The target is a DNA-binding response regulator of the OmpR family from the Rhizobium/Agrobacterium group, and the sequence used may be a single domain of it. Its site spans a helix bearing both hydrophobic and acidic side chains, a neighbouring strand and the adjoining loops.

Target sequence: MADRLILLLEDQPLISLDIEEALTDKGMSNFVTLRSQKEAMAWLERSSPDFVLLDLYLNDGDSQPVLARLQKNSIPFMIYTGSEKPPEWNAALFEGSEWMSKPSDPDALADRIRTRLAVI

The starting binder was a nanobody (VHH) of 120 residues: EVQLVESGGGLVQPGGSLTLSCAASGFTYEISDGAWYRQAPGKKRELVAGIFEGGEIYYDDSVKGRFTISRDNAKNSVYLQMNSLRAEDTAVYYCARRVLTPEGYSSMVWGQGTLVTVSS

Modelled complex:
């Protein structure tokens, strides 16, 4: 559990700091935080996370390329966003996905991630 | 292994000032974001101030105008200048830093805390 690698895609520093604190408090201290979809795509070329938490929109564009990669590689993920599901995006990008709306309690978010890691 | 060493806490009268320091040592990793949290007896730990990789700074509303966060990248240190201290500022203050390993993992490292007591 504590050795599971979590990728966090979040471009708002205060939000990522809150999530990181909650994860650490619950024993999930092995994570990478990236703030752009380009960085995430490059990182995924050389690394495979056990779980991804991502926003749909980042500072350099939307997360469609990342979602496509996660689906292709069967990497578990959860969406944490203040946005509605965009109806114009390919529905396959969201297959089997779980959503949490911003704002949410960081402790509740971390608890949900821990539960997701336990069934992998 | 990265260790954070906090200093500068102590007993001070209301209206007084303290400077907290947080120095990173024993590290082989890149260190970025810095934050100060505090926890008063019987309360949840709360974020007081943050300074982020891009230079963005955050202050909790309760300390704006009285506290100043800064960092010295050459010394891998983060500081919290606390002015016009009040009894409600009494807490254990914790430093937290984001550490990026050579393998590309990000982790939050916490200090052991330094006690600040504001009392007549």
């Amino acid at each position: 559990m504590a050795d599971r690698l979590i990728l966090l895609l979040e471009d708002q520093p205060l939000i990522s700091l809150d999530i990181e604190e909650a994860l650490t408090d619950k024993g999930m201290s092995n994570f990478v935080t990236l703030r752009s979809q380009k960085e995430a795509m490059a990182w995924l070329e050389r690394s495979s996370p056990d779980f991804v938490l991502l926003d749909l929109y980042l500072n350099d564009g939307d997360s469609q390329p990342v979602l496509a990669r996660l689906q292709k590689n069967s990497i578990p993920f959860m969406i944490y966003t203040g946005s509605e599901k965009p109806p114009e995006w390919n529905a396959a990008l969201f297959e089997g996905s779980e959503w949490m709306s911003k704002p949410s309690d960081p402790d509740a978010l971390a608890d949900r991630i821990r539960t997701r890691l336990a069934v992998i | 292994e990265v260790q954070l060493v906090e200093s500068g806490g102590g007993l001070v009268q209301p209206g007084g000032s303290l400077t907290l320091s947080c120095a990173a040592s024993g590290f082989t990793y890149e260190i970025s974001d810095g934050a100060w949290y505090r926890q008063a007896p019987g309360k949840k730990r709360e974020l007081v101030a943050g300074i982020f990789e891009g230079g963005e700074i955050y202050y909790d509303d309760s300390v704006k105008g009285r506290f100043t966060i800064s960092r010295d990248n050459a010394k891998n240190s983060v500081y919290l200048q606390m002015n016009s201290l009040r009894a409600e500022d009494t807490a254990v203050y914790y430093c937290a830093r984001r550490v990026l390993t050579p393998e590309g993992y990000s982790s939050m490292v916490w200090g052991q805390g330094t006690l600040v007591t504001v009392s007549s």

All structures and binding effects described here were predicted by computation, and none was measured. Residues are numbered sequentially along each chain, not by an antibody scheme.

## Trial 1: F52Y and R98K

In the starting binder, F52 of CDR2 lay against target P13 and L17. R98 of CDR3 formed a salt bridge with target E20 but sat near the like charge of target R35. Should the binder carry F52Y and R98K, the prediction ran, its affinity would fall sharply.

No reliable binding mode emerged, and the starting design remained the running best. A tyrosine hydroxyl may suit a nonpolar patch poorly, although the two substitutions were not separated.

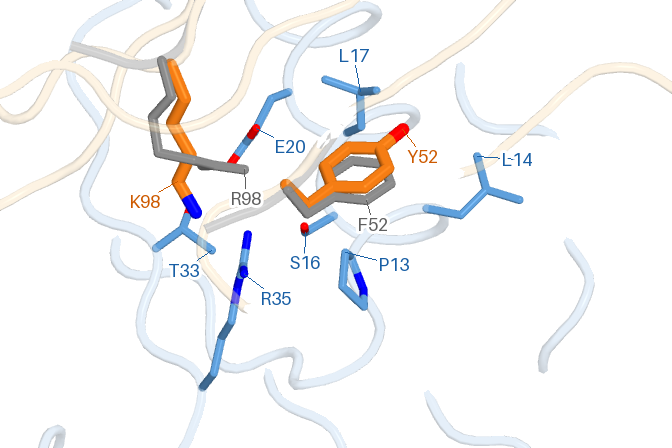
F52Y and R98K overlaid on the earlier pose near target P13, L17, E20 and R35, with old side chains gray, new ones orange and target residues blue. These views use one predicted model apiece and draw its polar contacts as dashes; the description keeps to bonds found in a majority of the models.

## Trial 2: Y105V and M108L

In CDR3, Y105 rested on target L5 and V32, and M108 on target L17, E20 and F31. The computed verdict on Y105V with M108L was improved binding, and the variant became the running best.

V105 kept both partners and added target N30, while L108 exchanged target F31 for E21. Compact aliphatic side chains plausibly fitted these surfaces more neatly, with leucine covering the carbon stems of the glutamates, but neither substitution could take sole credit.

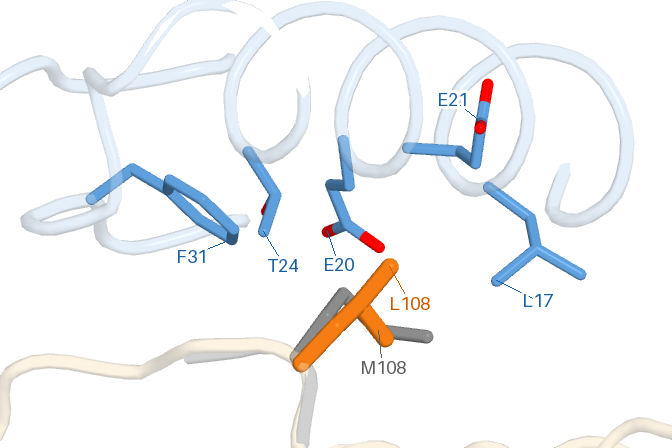
M108L beside target L17, E20, E21, T24 and F31.

## Trial 3: F52V, E53W and G104I

Binder F52 now covered target P13, L14 and L17, whereas E53 only grazed target R35, and G104 target V32. F52V, E53W and G104I together: a much worse predicted binder than the running best.

The variant could not be placed with confidence. Valine may have been too short to cover the hydrophobic patch, or either bulky newcomer may have crowded the interface.

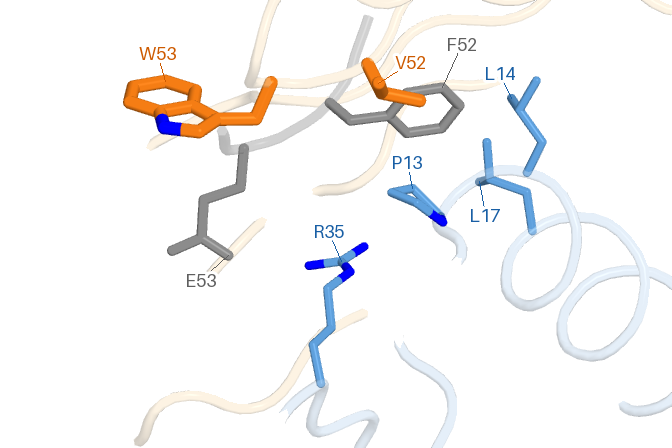
F52V and E53W with target P13, L14, L17 and R35.

## Trial 4: R98Y and G104S

Binder R98 paired with target E20, and G104 lightly brushed target V32. There was reason to expect that R98Y with G104S made binding far weaker.

The modelled complex was too uncertain to read. Tyrosine carries no positive charge, so loss of the salt bridge was a likely contributor.

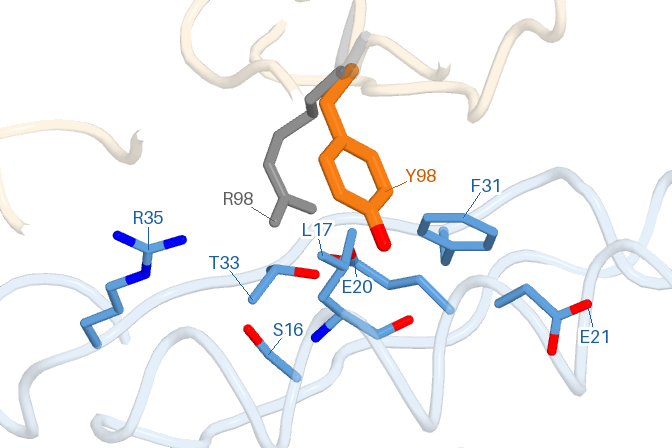
R98Y superimposed on the earlier pose near target L17, E20, F31 and R35.

## Trial 5: R98K and L108T

Binder R98 and L108 both met target E20, and the leucine also lay against target L17 and E21. As a result of R98K and L108T, much predicted affinity was lost.

No dependable arrangement was found. Lysine preserves the charge, while threonine is smaller and more polar than leucine, so poorer packing at position 108 was one possible explanation.

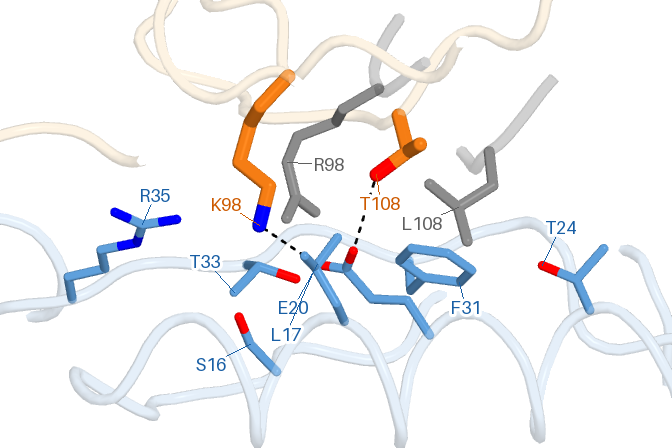
R98K and L108T near target L17, E20, T24 and F31.

## Trial 6: F52M and S106L

Binder F52 sat on the hydrophobic patch. S106 in CDR3 hydrogen-bonded to the backbone of target F31 through both its own backbone and its hydroxyl. Should the binder carry F52M and S106L, its affinity was predicted to drop steeply.

The binding geometry was unresolved. The pair removed a rigid ring and a hydrogen-bonding group, and either loss might have mattered.

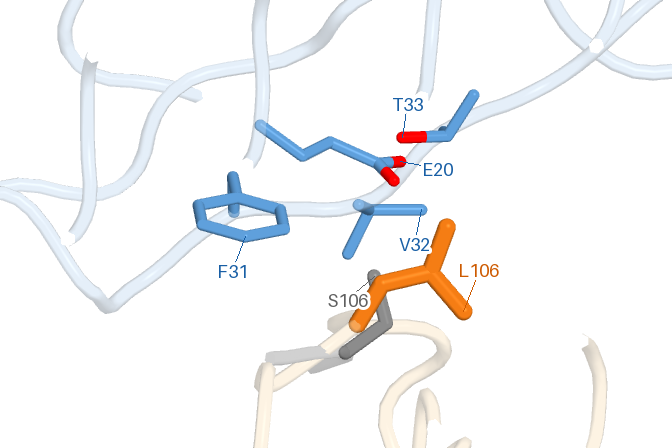
S106L laid onto the earlier pose beside target E20, F31, V32 and T33.

## Trial 7: R98P and S106E

Binder R98 supplied the bridge to target E20, and S106 held the backbone of target F31. The modelled verdict on R98P with S106E was greatly reduced binding.

No trustworthy complex resulted. Removing a positive charge and adding a negative one near target E20 was probably unfavorable, and proline could also have distorted CDR3.

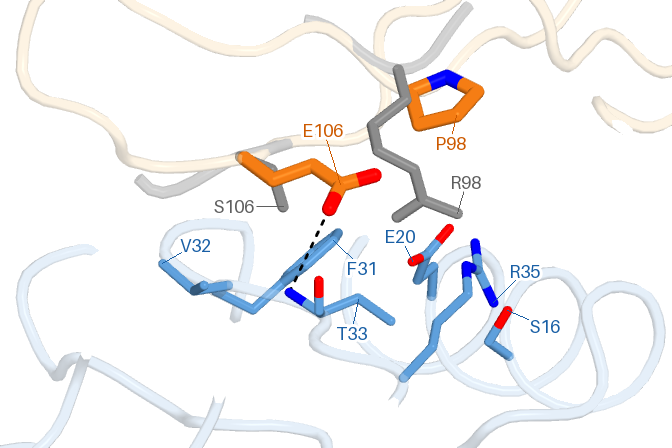
S106E and R98P with target E20, F31, V32 and R35.

## Trial 8: D33T and G104L

Binder D33 in CDR1 formed a salt bridge with target R35, while G104 scarcely reached target V32. D33T with G104L: a far better binder by prediction, and the new running best.

The new side chains did little directly, with T33 skimming target L17 and L104 skimming target V32. Elsewhere, however, binder E56 took over the bridge to target R35, binder R98 no longer sat near that arginine, and framework R45 settled against target E21. The gain may have come from this rearrangement, although which substitution drove it was unclear.

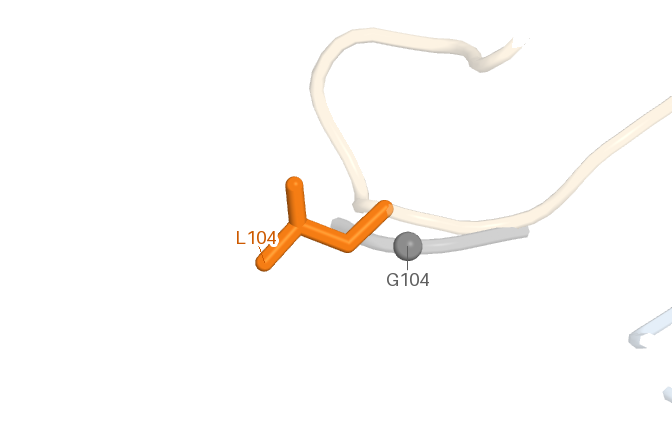
G104L, with no target residue close enough to be drawn.

## Trial 9: F52V and R98N

In the new running best, F52 still covered target P13, L14 and L17, and R98 still paired with target E20. There was reason to expect much weaker binding from F52V with R98N.

The variant found no convincing position on the target, presumably because hydrophobic coverage, charge pairing or both had suffered.

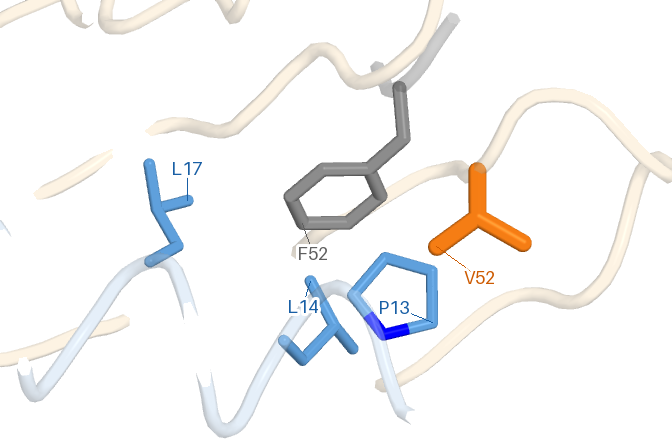
F52V with target P13, L14 and L17.

## Trial 10: E56I and L104V

Binder E56 in CDR2 leaned on target P13 and bridged to target R35, while L104 had only a glancing contact with target V32. As a result of E56I and L104V, a large share of the computed affinity was lost.

I56 retained the proline contact but could not pair with a charge, and V104 just brushed target F31 and V32. Binder E53 picked up a bridge to target R35, which suggested that not every way of pairing that arginine was equally useful.

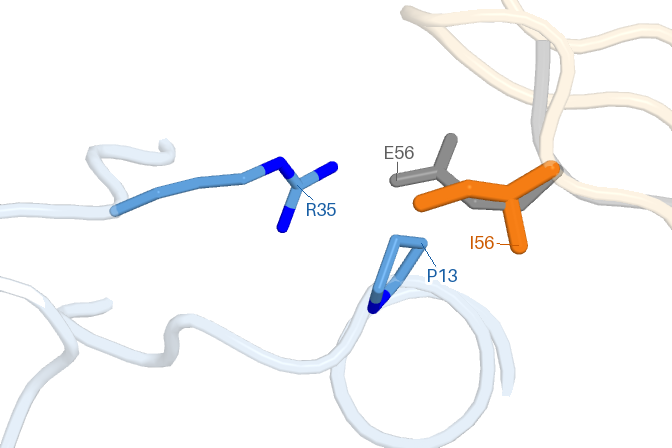
E56I beside target P13 and R35.

## Trial 11: V105L and S106M

Binder V105 rested on target L5, and S106 was hydrogen-bonded to target F31. Should the binder carry V105L and S106M, its affinity was expected to fall a long way.

L105 still met target L5. M106 kept the backbone pairing and spread over target F31, V32 and T33, but the side-chain hydrogen bond was gone. The extra packing apparently failed to offset either that loss or the added bulk.

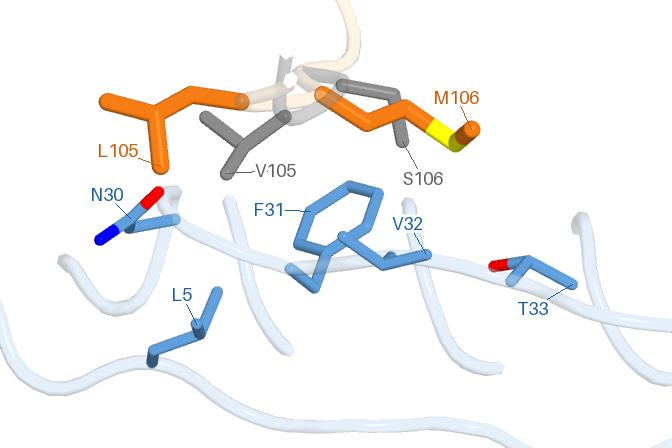
S106M and V105L with target L5, F31, V32 and T33.

## Trial 12: E56W and Y58V

In CDR2, E56 engaged target P13 and R35, and Y58 lay against target L14. The predicted verdict on E56W with Y58V was sharply reduced binding.

W56 made no lasting contact, and V58 hardly reached target L14. Losing a salt bridge together with hydrophobic cover probably explained the decline.

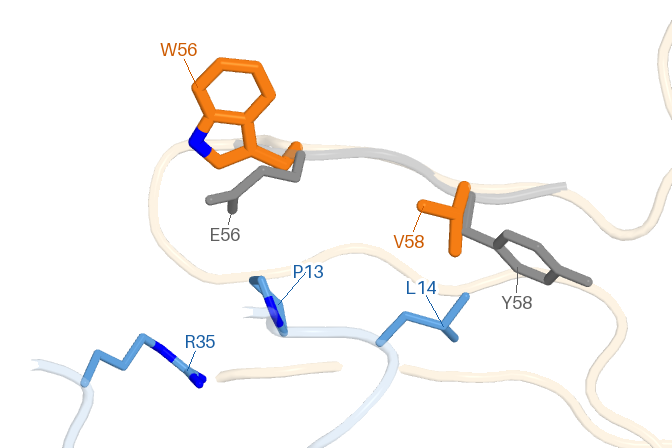
E56W and Y58V near target P13, L14 and R35.

## Trial 13: F52N and R98Y

Binder F52 occupied the patch of target P13, L14 and L17, and R98 countered target E20. F52N with R98Y: a far worse binder in the computation.

Its placement remained uncertain. A polar amide facing nonpolar residues and a neutral ring facing a carboxylate both seemed poorer matches than the originals.

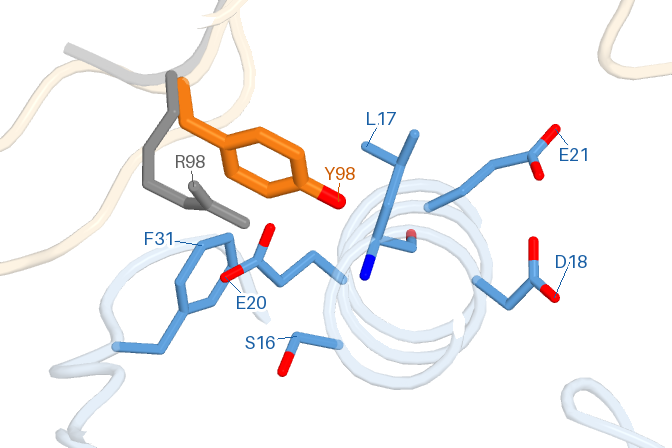
R98Y overlaid on the earlier pose near target L17, E20, E21 and F31.

## Trial 14: F52Y and L108I

Binder F52 and L108 shared target L17, the former also touching target P13 and L14 and the latter target E20 and E21. There was reason to expect that F52Y with L108I weakened binding greatly.

No well-defined complex was obtained. Adding a hydroxyl and moving a branch point are modest changes, so at least one of these positions appeared to demand a precise fit.

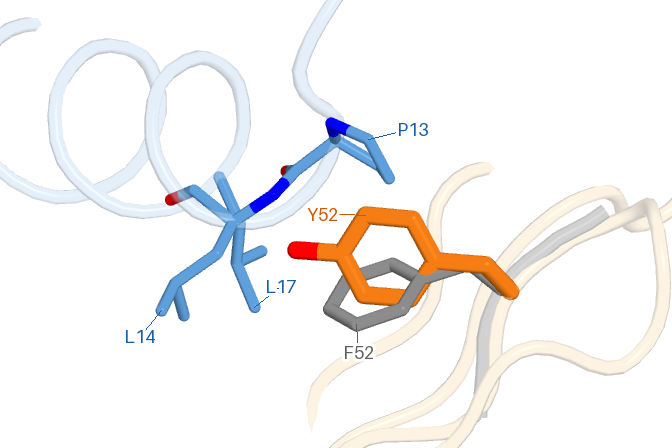
F52Y superimposed on the earlier pose with target P13, L14 and L17.

## Trial 15: T33L, E56D and S106E

Binder T33 grazed target L17, E56 met target P13 and R35, and S106 bonded to target F31. As a result of T33L, E56D and S106E, predicted affinity was heavily eroded.

The new contacts could not be established. Aspartate's shorter reach, the missing serine hydroxyl and leucine's bulk were all possible causes.

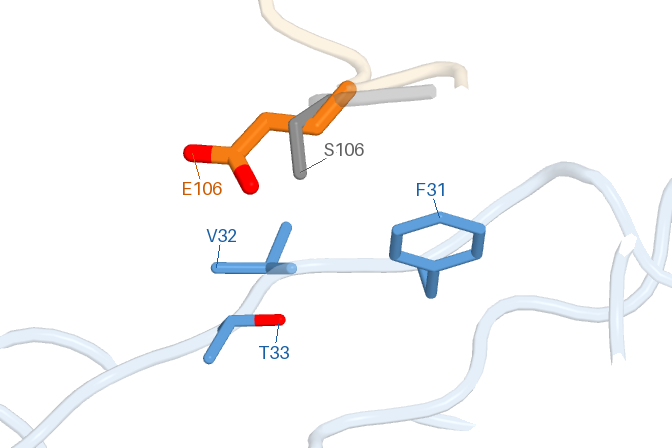
S106E beside target F31, V32 and T33.

## Trial 16: R98K, L100V and S107K

Within CDR3, R98 bridged to target E20, L100 had no consistent target partner, and S107 brushed target S29 and F31. Should the binder carry R98K, L100V and S107K, its affinity was predicted to rise, and this variant became the running best.

K98 kept the salt bridge and also lay along target E20, which binder L108 ceased to pack against. V100 had no stable contact, and K107 only skimmed target S29 and N30. These contacts did not clearly explain the gain, though extra positive charge may have suited the acidic site. Lysine was evidently acceptable at position 98 here, so trials 1 and 5 probably reflected its partner substitutions or the earlier backgrounds.

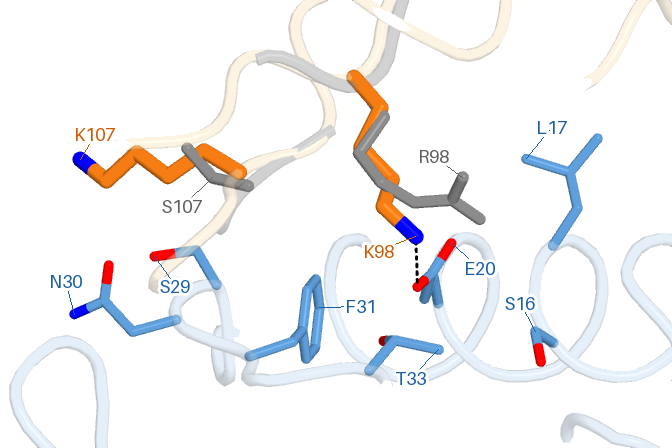
R98K and S107K with target E20, S29, N30 and F31.

## Trial 17: E56I, L104I and S106I

Binder E56 held target P13 and R35, and S106 held target F31. L104 now lightly touched target F31, V32, L34 and W43. The computed verdict on E56I, L104I and S106I was much reduced binding.

I56 kept only target P13, and I104 grazed target V32 and R46. I106 retained the backbone pairing and met target T33, but lacked the hydroxyl bond. Binder L108 regained target E20, while binder E103 lost its backbone hydrogen bond to target W43 and binder V105 left target L5. The accumulated losses probably outweighed the new packing.

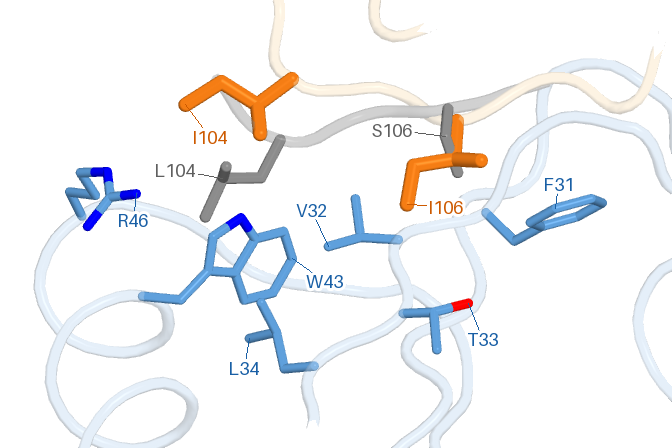
S106I and L104I near target F31, V32, T33, W43 and R46.

## Trial 18: G54D, E103W and S106N

Binder G54 in CDR2 just reached target R35, while E103 and S106 were hydrogen-bonded to target W43 and F31, respectively. G54D, E103W and S106N: a worse predicted binder, leaving the running best unchanged.

D54 still only grazed target R35, and binder E56 lost its bridge to that residue. W103 had no persistent contact. N106 kept the backbone pairing and rested on target F31 without a side-chain hydrogen bond. Any of these lost polar interactions might have contributed.

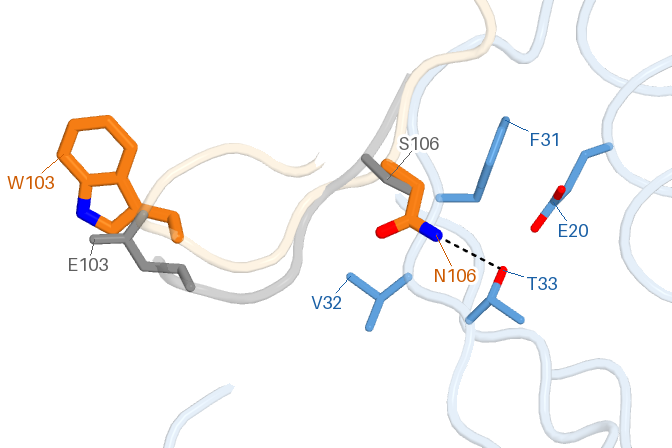
S106N and E103W with target E20, F31, V32 and T33.

## The overall best design

The best design came from trial 16 and carried D33T, R98K, L100V, G104L, Y105V, S107K and M108L. It was predicted to bind far better than the start, with a confidently modelled interface.

Final sequence: EVQLVESGGGLVQPGGSLTLSCAASGFTYEISTGAWYRQAPGKKRELVAGIFEGGEIYYDDSVKGRFTISRDNAKNSVYLQMNSLRAEDTAVYYCARKVVTPELVSKLVWGQGTLVTVSS

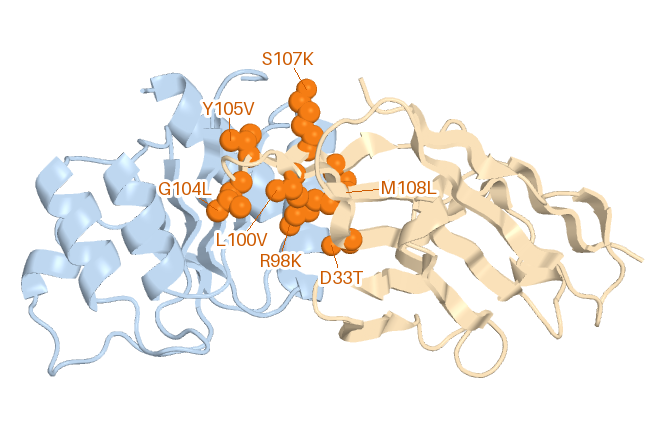
The whole final complex, with the target pale blue, the binder pale orange and side chains that differ from the start as orange spheres.

## What this target wants

The predictions favored hydrophobic cover over target P13, L14 and L17, supplied by binder F52, Y58, L47 and L108. Binder Y37, W110 and L108 also lay against target E21. Around this core, complementary charges were favored: binder K98 with target E20, binder R45 with target E21 and D25, binder K44 with target D107, and binder E56 with target R35. The framework contacts were never tested by substitution.

Along CDR3, the favored arrangement had a compact valine at 105 against target L5, a backbone hydrogen bond from E103 to target W43, and serine at 106 gripping the backbone of target F31.

The predictions argued against replacing binder F52, even with tyrosine, removing the positive charge at 98, giving up E56 or S106, or putting beta-branched residues at 58 or 108. Because every trial combined substitutions, these cautions rest on patterns across variants, and are firmest for the repeatedly tested binder positions 52, 56, 98 and 106.